# A nanobody against an MmcQ/YjbR family protein

The surface covered by this nanobody was a patch of β-strands and their neighbouring loops, with a mix of aromatic, aliphatic and charged side chains. It belonged to our target, an MmcQ/YjbR family DNA-binding protein from Alphaproteobacteria.

The target sequence: MTPARLRKHCLSLPGADCVVQWGDDQIYKIAGKMFAATDSACTRVSFKCSDEAFHVLVESGVGEPAPYLARAKWVQVSPAAMPPEELQMRLTQAYAIVRSKLTKKLQSALPPFDGGSLL

The starting nanobody: EVQLVESGGGVVQPGGSLRLSCAASGFTISNSLMSWVRQAPGKGPEWVSSIMGGVDMILYADSVKGRFTISRDNSKNTLYLQMNSLRPEDTALYYCAKEKSIFSPSYDYSSQGTLVTVSS

Predicted structure:
Amino acid sequence: MTPARLRKHCLSLPGADCVVQWGDDQIYKIAGKMFAATDSACTRVSFKCSDEAFHVLVESGVGEPAPYLARAKWVQVSPAAMPPEELQMRLTQAYAIVRSKLTKKLQSALPPFDGGSLL
Amino acid sequence: EVQLVESGGGVVQPGGSLRLSCAASGFTISNSLMSWVRQAPGKGPEWVSSIMGGVDMILYADSVKGRFTISRDNSKNTLYLQMNSLRPEDTALYYCAKEKSIFSPSYDYSSQGTLVTVSS
């Protein structure tokens, strides 16, 4: 997956934005809550997982528990660790999980998202 | 010049409370990835808690979750750790750190540390 393709996908998600934080880290957020991150060169990608996805990705060796964030079920991967379409699906799932935990007021203020089956 | 100066350590009985402070200069903690780390005698460093400036995210080690609270006061550029229900196993040198990146557990800067002793 190229940095441009990853960025385009994350920002295509309803209400998502990106900010630079902590030096050069690229942080993808929904309503102020982080769902994915990359370094500036996009050599590593971190994203929120379900319990199942965390287990599958870590046990297979495709990803590793993200530093500091493993207890919150975040996985860190190389962008080349899986097919681009699979990584896009994983990033959409990360977004869906984080969006689903926002208050109902915040969710209703966002553009519609029909990804509930990804939870 | 970046500096981190911590205070608030001491001796406390089991079940007691302490509040640690870490005053920062040379950078703004509200936009920084800040952590508390502890090192018990004869052991390596153990991550305790982080507050991720700019993204409203706070994380705790399982061993302290529910007992410790990380916070910051942006007007004083100061990081805090409220430690409640202290146990003998919480005895350690506690220090604060500014991290370089979420992707590498490596600190730009750290304080010298303040000793917390939990004993009867």
């Amino acid at each position: 997956m190229t940095p441009a393709r990853l960025r385009k996908h994350c920002l295509s998600l309803p209400g998502a934005d990106c900010v630079v934080q902590w030096g050069d880290d690229q942080i993808y957020k929904i309503a102020g809550k982080m769902f994915a991150a990359t370094d500036s060169a996009c050599t590593r990608v971190s994203f929120k997982c379900s319990d199942e996805a965390f287990h599958v990705l870590v046990e297979s060796g495709v990803g590793e528990p993200a530093p500091y964030l493993a207890r919150a079920k975040w996985v860190q991967v190389s962008p080349a660790a899986m097919p681009p379409e699979e990584l896009q699906m994983r990033l959409t799932q990360a977004y869906a999980i984080v969006r689903s935990k926002l208050t109902k007021k915040l969710q209703s203020a966002l553009p519609p998202f029909d990804g509930g089956s990804l939870l | 010049e970046v500096q981190l100066v911590e205070s608030g350590g001491g001796v406390v009985q089991p079940g007691g409370s302490l509040r640690l402070s870490c005053a920062a200069s040379g950078f703004t903690i509200s936009n920084s990835l800040m952590s508390w780390v502890r090192q018990a005698p004869g052991k390596g460093p153990e991550w305790v808690s982080s507050i991720m400036g700019g993204v409203d995210m706070i994380l705790y080690a399982d061993s302290v979750k529910g007992r410790f609270t990380i916070s910051r006061d942006n007007s004083k550029n100061t990081l805090y750790l409220q430690m409640n229900s202290l146990r003998p196993e919480d005895t350690a040198l506690y220090y604060c750190a500014k991290e370089k990146s979420i992707f590498s557990p490596s600190y730009d800067y750290s304080s010298q540390g303040t000793l917390v002793t939990v004993s009867s």

Structures and outcomes alike came from computer prediction, and none was measured. Residues are numbered sequentially along each chain, without an antibody numbering scheme. Each step made replacements in the nanobody, starting from the running best, and was compared with that design.

## The strands and their neighbouring loops

We began with M52→L and F103→L, and predicted affinity rose. The binder's L52 stayed against target W22 but gave up methionine's contact with target L69. Its L103 kept target D25, A37, T38 and D39, covering less than the ring had, and its backbone hydrogen bond moved from target R44 to Q76. Binder I102 also reached target Y68. The leucines may have let the loops settle better, though this step could not separate them. Both were carried forward.

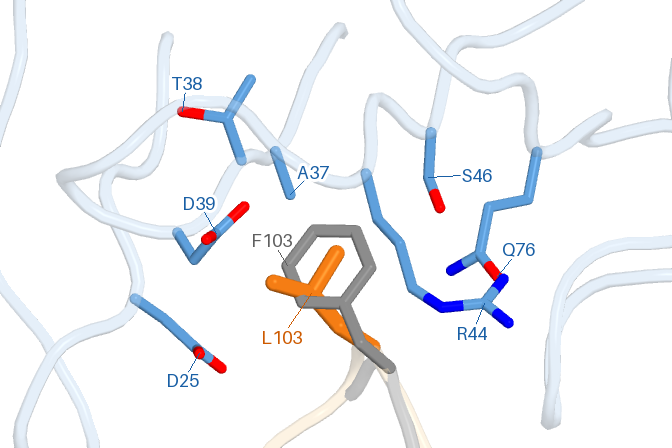
F103→L, with the old side chain gray, the new one orange, and target residues including D25, T38, R44 and Q76 blue. Dashes in these pictures mark polar contacts in a single prediction; the text goes by what most predictions agree on, which may be fewer bonds.

With L59→K and S101→D, predicted affinity fell sharply. Binder L59 had rested against target Y68 and L69, and binder S101 had hydrogen-bonded to target D25. The variant could not be placed reliably, so we can only reason from those old contacts: lysine brought charge to a greasy patch, and aspartate would have faced another acid. Neither was kept.

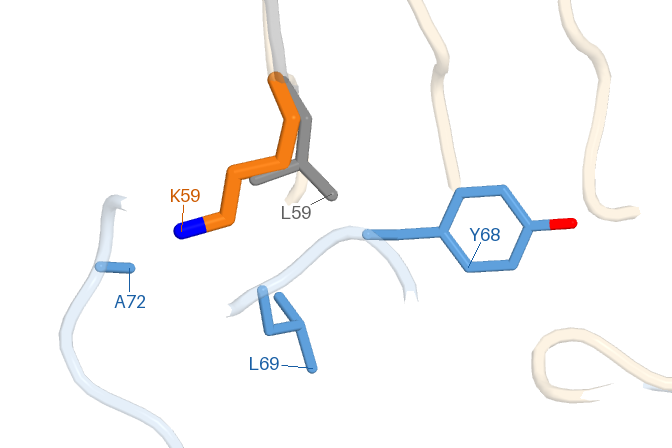
L59→K, laid onto the earlier design's pose, beside target Y68, L69 and A72.

Next came G53→N and S101→R, and predicted binding was greatly reduced. No trustworthy pose emerged, and the pair was dropped. The binder's G53 had made a backbone hydrogen bond to target W22, perhaps in a conformation that suited glycine. Arginine might seem a natural partner for target D25, but it may have been too long for the place where serine had bonded.

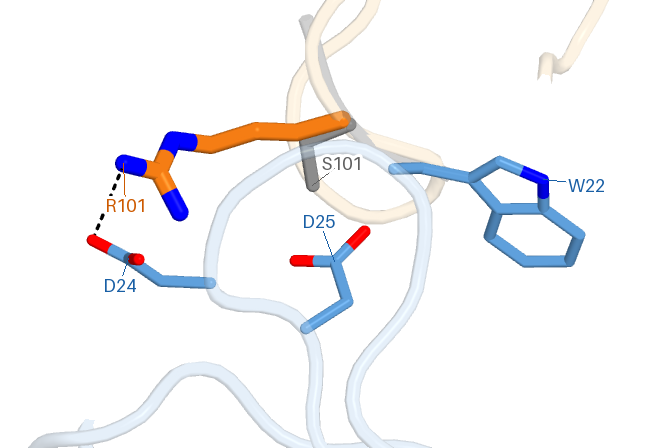
S101→R near target W22, D24 and D25.

Predicted affinity decreased with D56→Y and L59→Y, so the running best stood. Binder position 56 lost its salt bridge to target K33 and found no lasting substitute. Binder Y59 touched target L69 and A72 instead of Y68 and L69, while binder W47 and M57 lost target Y68 and L69, respectively. Either the missing charge pair or the disturbed hydrophobic patch could have been responsible.

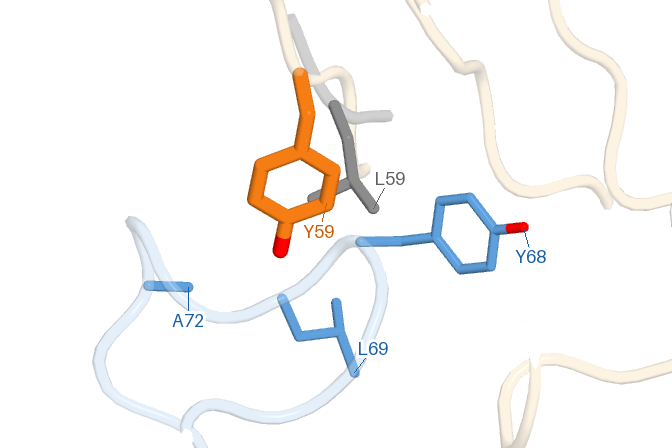
L59→Y with target Y68, L69 and A72.

## Around target W22 and Y68

E99→Y, tried alone, left predicted binding essentially unchanged. Tyrosine still lay against target Y68 but lacked glutamate's hydrogen bond to it. The backbone of binder S104 bonded to that residue instead, while binder W47 and L59 lost touch with it and binder L103 left target D25. Gains and losses may have cancelled, and glutamate stayed.

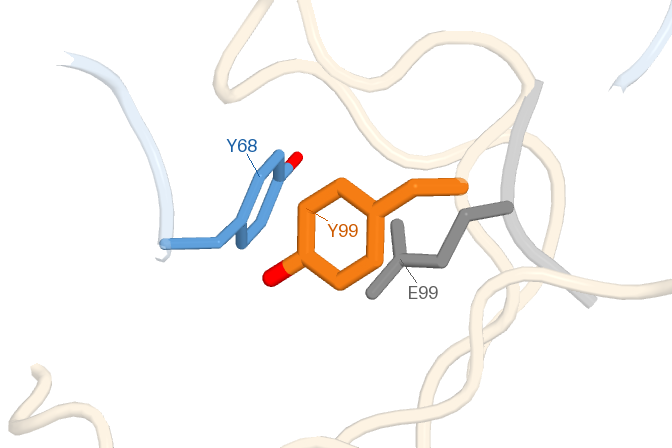
E99→Y beside target Y68.

The pair N31→M and S106→L made little difference to predicted affinity and was not kept. Before and after, binder position 31 only grazed target Q21 and W22, and position 106 only brushed target Y68. Extra hydrophobic surface apparently had little to offer at these margins.

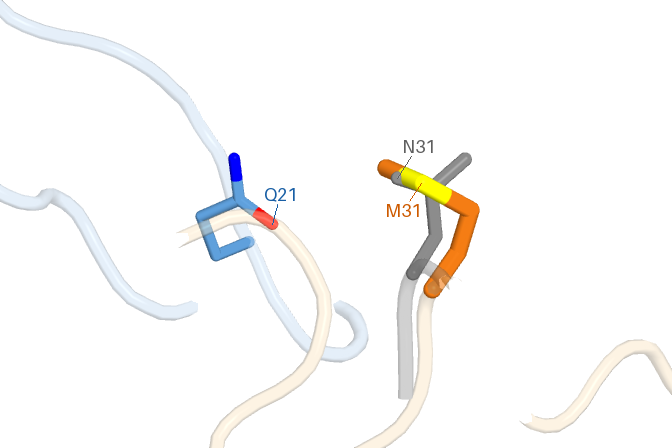
N31→M near target Q21.

Then came L33→F, and predicted affinity increased. Leucine had touched target W22, whereas phenylalanine reached both W22 and Y68. A broad, nonpolar ring plausibly suited the space between these aromatic side chains, enough to outweigh binder L59 losing its contact with target Y68. Because the replacement came alone, we can give it the credit, and F33 joined the running best.

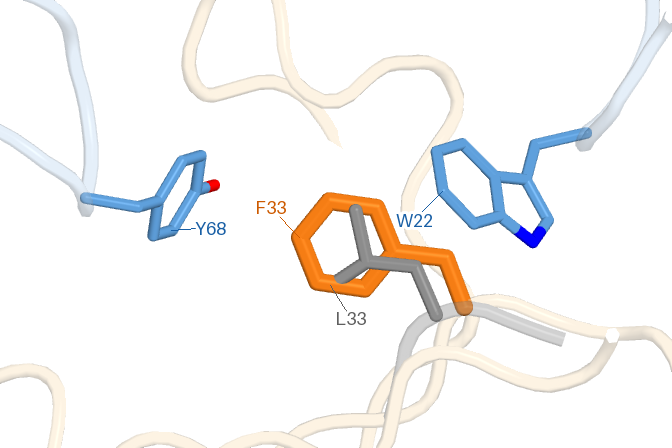
L33→F with target W22 and Y68.

F33→I was expected to reduce affinity. Isoleucine held on to target W22 but no longer reached Y68, and although binder L59 regained that tyrosine, this did not appear to compensate. Notice how closely the contacts resembled those with leucine: hydrophobicity alone seemed insufficient without the ring's reach. Phenylalanine remained.

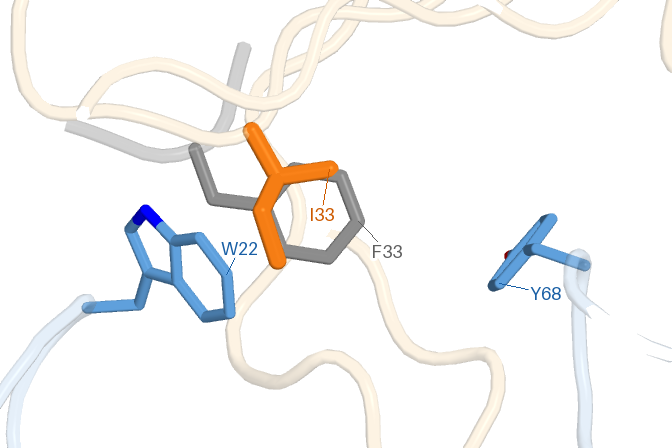
F33→I with target W22 and Y68.

## Beside target R44

When S104→R and P105→R were made together, predicted binding was about the same. Binder S104 had hydrogen-bonded to target R44, and the arginine now lay against it, bringing positive charges close. At binder position 105, arginine kept target Y68 but lost proline's contact with target P67. Added contact may have offset these costs, but the pair was not adopted.

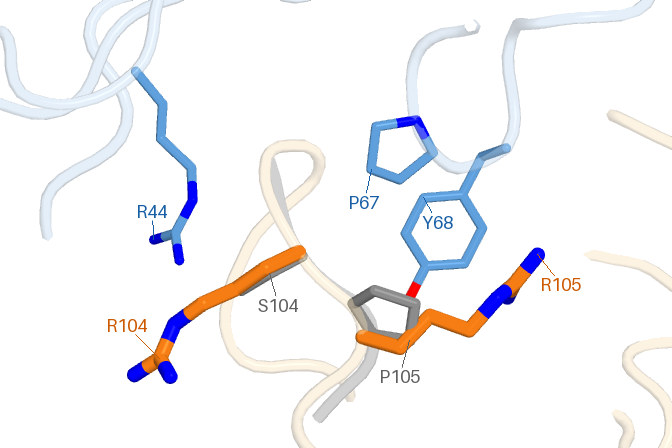
S104→R and P105→R with target R44, P67 and Y68.

The next step combined S50→G with S104→R, and predicted binding was improved. Binder S50 had only skimmed target Y68, and glycine made no steady contact. Binder R104 again lay against target R44. Elsewhere, binder L59 recovered target Y68, and binder K65 met target R71. Removing the side chain at position 50 may have let that face settle closer, but neither replacement was tested alone. Both entered the running best.

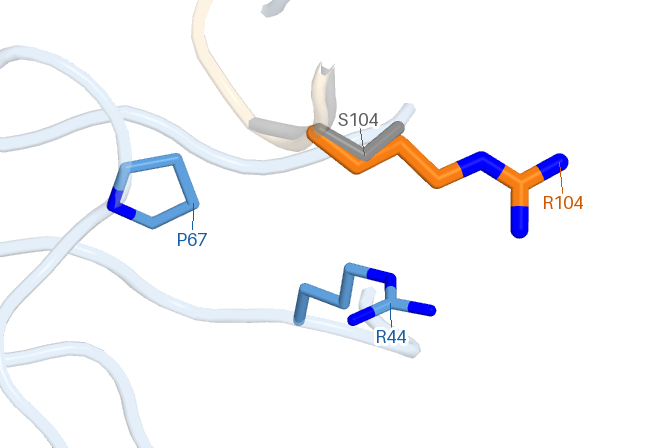
S104→R beside target R44 and P67.

Predicted affinity fell with G54→L and R104→D. Binder D104 formed a salt bridge with target R44, and binder L54 leaned on target Q21, which glycine had scarcely touched. However, binder G53 lost its backbone hydrogen bond to target W22, and binder D62 lost its packing against target R71. Those losses may have outweighed the attractive new charge pair, though we cannot say which replacement caused them. Both were discarded.

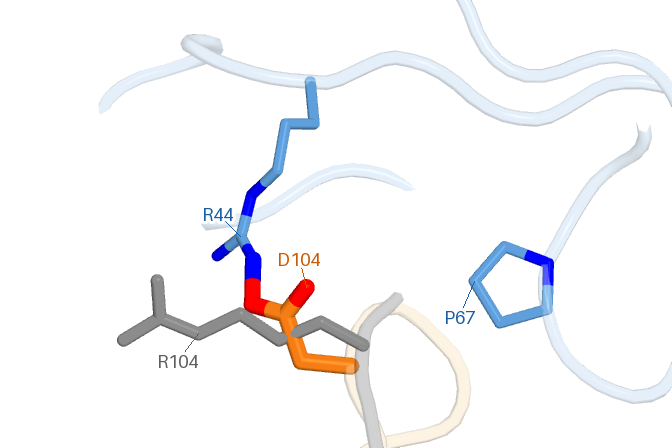
R104→D beside target R44 and P67.

## Target W22 and the adjoining strands

On its own, G53→Y decreased predicted affinity. The backbone hydrogen bond to target W22 survived, and binder G54 even gained one to target K29, so the contacts did not explain the result. Glycine, which was retained, may have allowed a loop shape that larger residues strained.

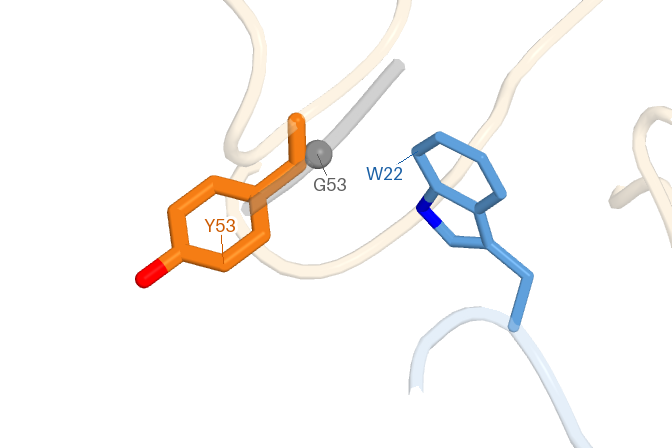
G53→Y next to target W22.

After F33→Y and D56→A, predicted affinity fell steeply, and the running best stood. Binder Y33 still touched target W22 and Y68. Binder D56, by now only brushing target G32 and K33, gave way to an alanine that brushed K33. Such small differences did not account for so large a fall. Burying a hydroxyl or removing an acid near the target's lysine might have been costly, but the step isolated neither.

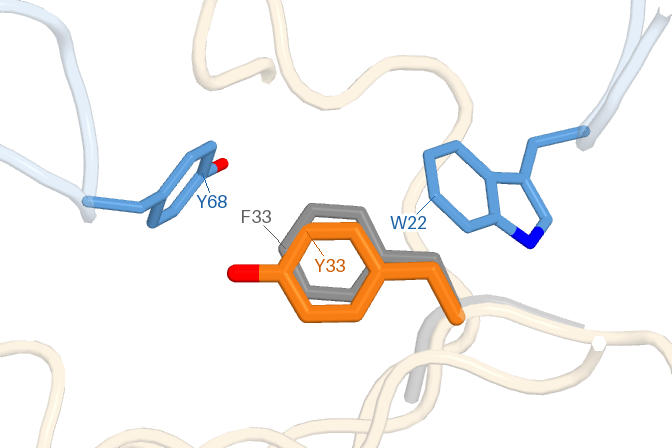
F33→Y with target W22 and Y68.

The reversal L103→F left predicted binding much as it was. The ring added target R44 and S46 but lacked the backbone hydrogen bond to target Q76. Binder G54 and V55 gained contact with target K29, while binder I102 lost target Y68 and L69. The strands seemed to accept either hydrophobic side chain, and leucine stayed. This hinted that M52→L had mattered in the first step, although the surrounding sequence had since changed.

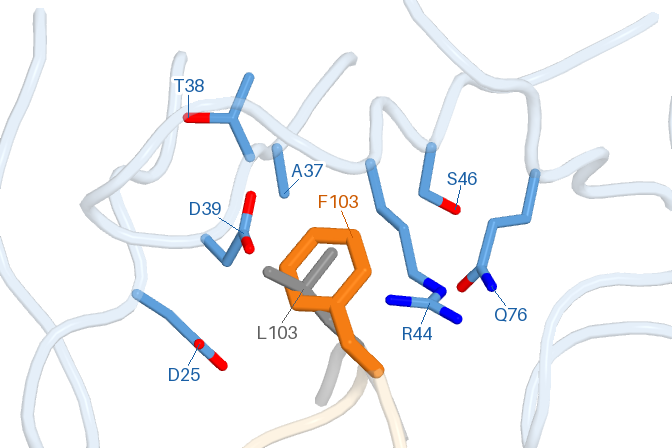
L103→F among target D25, A37, T38, D39, R44, S46 and Q76.

L52→H was expected to reduce affinity greatly. Histidine stayed against target W22 and even hydrogen-bonded to it, but binder G53 lost its own backbone bond to that residue, and binder E99 lost its packing against target Y68. A polar ring probably fitted this spot less well than leucine, which was kept. Here a new hydrogen bond came at the expense of existing contacts.

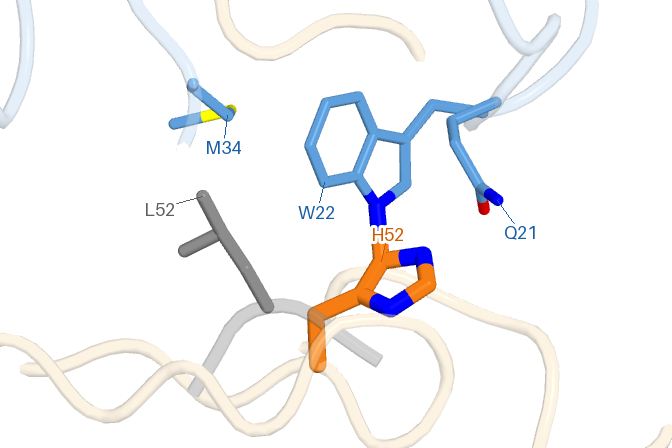
L52→H with target Q21, W22 and M34.

With E99→I and L103→N, predicted binding was reduced. Binder I99 touched target Y68 without glutamate's hydrogen bond. Binder N103 bonded to target D25 and the backbone of T38, but gave up leucine's contacts with A37 and D39. Target Y68 gained backbone hydrogen bonds from binder R104 and S106 while losing contact with binder I102 and P105. The new polar bonds apparently did not repay what was lost, and neither replacement was kept.

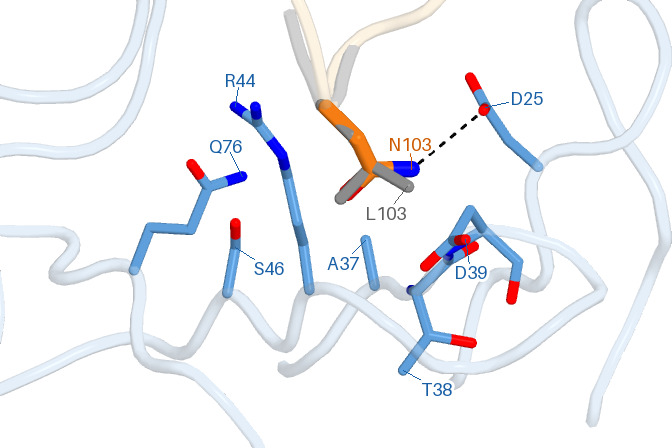
L103→N among target residues including D25, A37, T38, D39 and Q76.

## The whole interface

The best design overall emerged from the tenth step, carrying L33→F, S50→G, M52→L, F103→L and S104→R. Its predicted binding was greatly improved over the start, and its interface was modelled with moderate confidence.

Its sequence: EVQLVESGGGVVQPGGSLRLSCAASGFTISNSFMSWVRQAPGKGPEWVSGILGGVDMILYADSVKGRFTISRDNSKNTLYLQMNSLRPEDTALYYCAKEKSILRPSYDYSSQGTLVTVSS

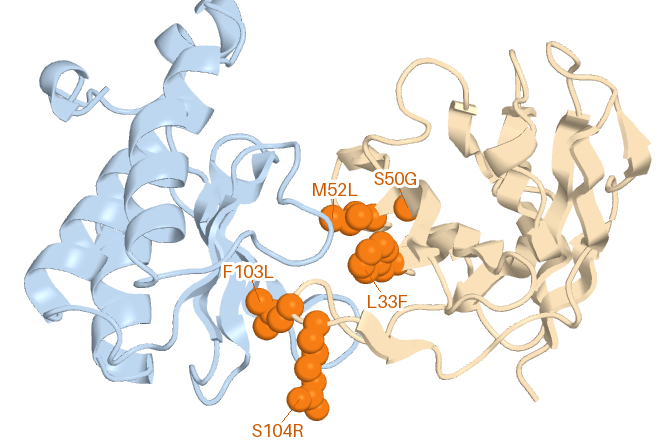
The final complex, with the target pale blue, the binder pale orange and the side chains that differ from the start as orange spheres.

So what did this target want from a binder? The predictions favored nonpolar cover for target W22, Y68 and L69. The clearest preferences in the binder were phenylalanine at 33, spanning the target's aromatic rings, leucine at 52, and glycine at 53, whose backbone bonded to target W22. Binder W47, V55, M57, L59, I102 and P105 completed that cover.

On the strands, the predictions favored a hydrophobic residue at binder position 103, with leucine and phenylalanine about equal. They were also consistent with a small hydrogen-bonding residue at 101, facing target D25, although that position was only changed in pairs. Binder position 99 accepted glutamate or tyrosine against target Y68. Binder G50 and R104 were favored together, despite the like charge of target R44.

The predictions argued against histidine at binder position 52, tyrosine at 53, and leucine or isoleucine at 33. Less certainly, since the evidence came from paired replacements, they discouraged charge at 59 or 101 and the loss of aspartate at 56. Above all, they favored preserving the fit around the target's aromatic residues over adding a hydrogen bond or salt bridge at its expense.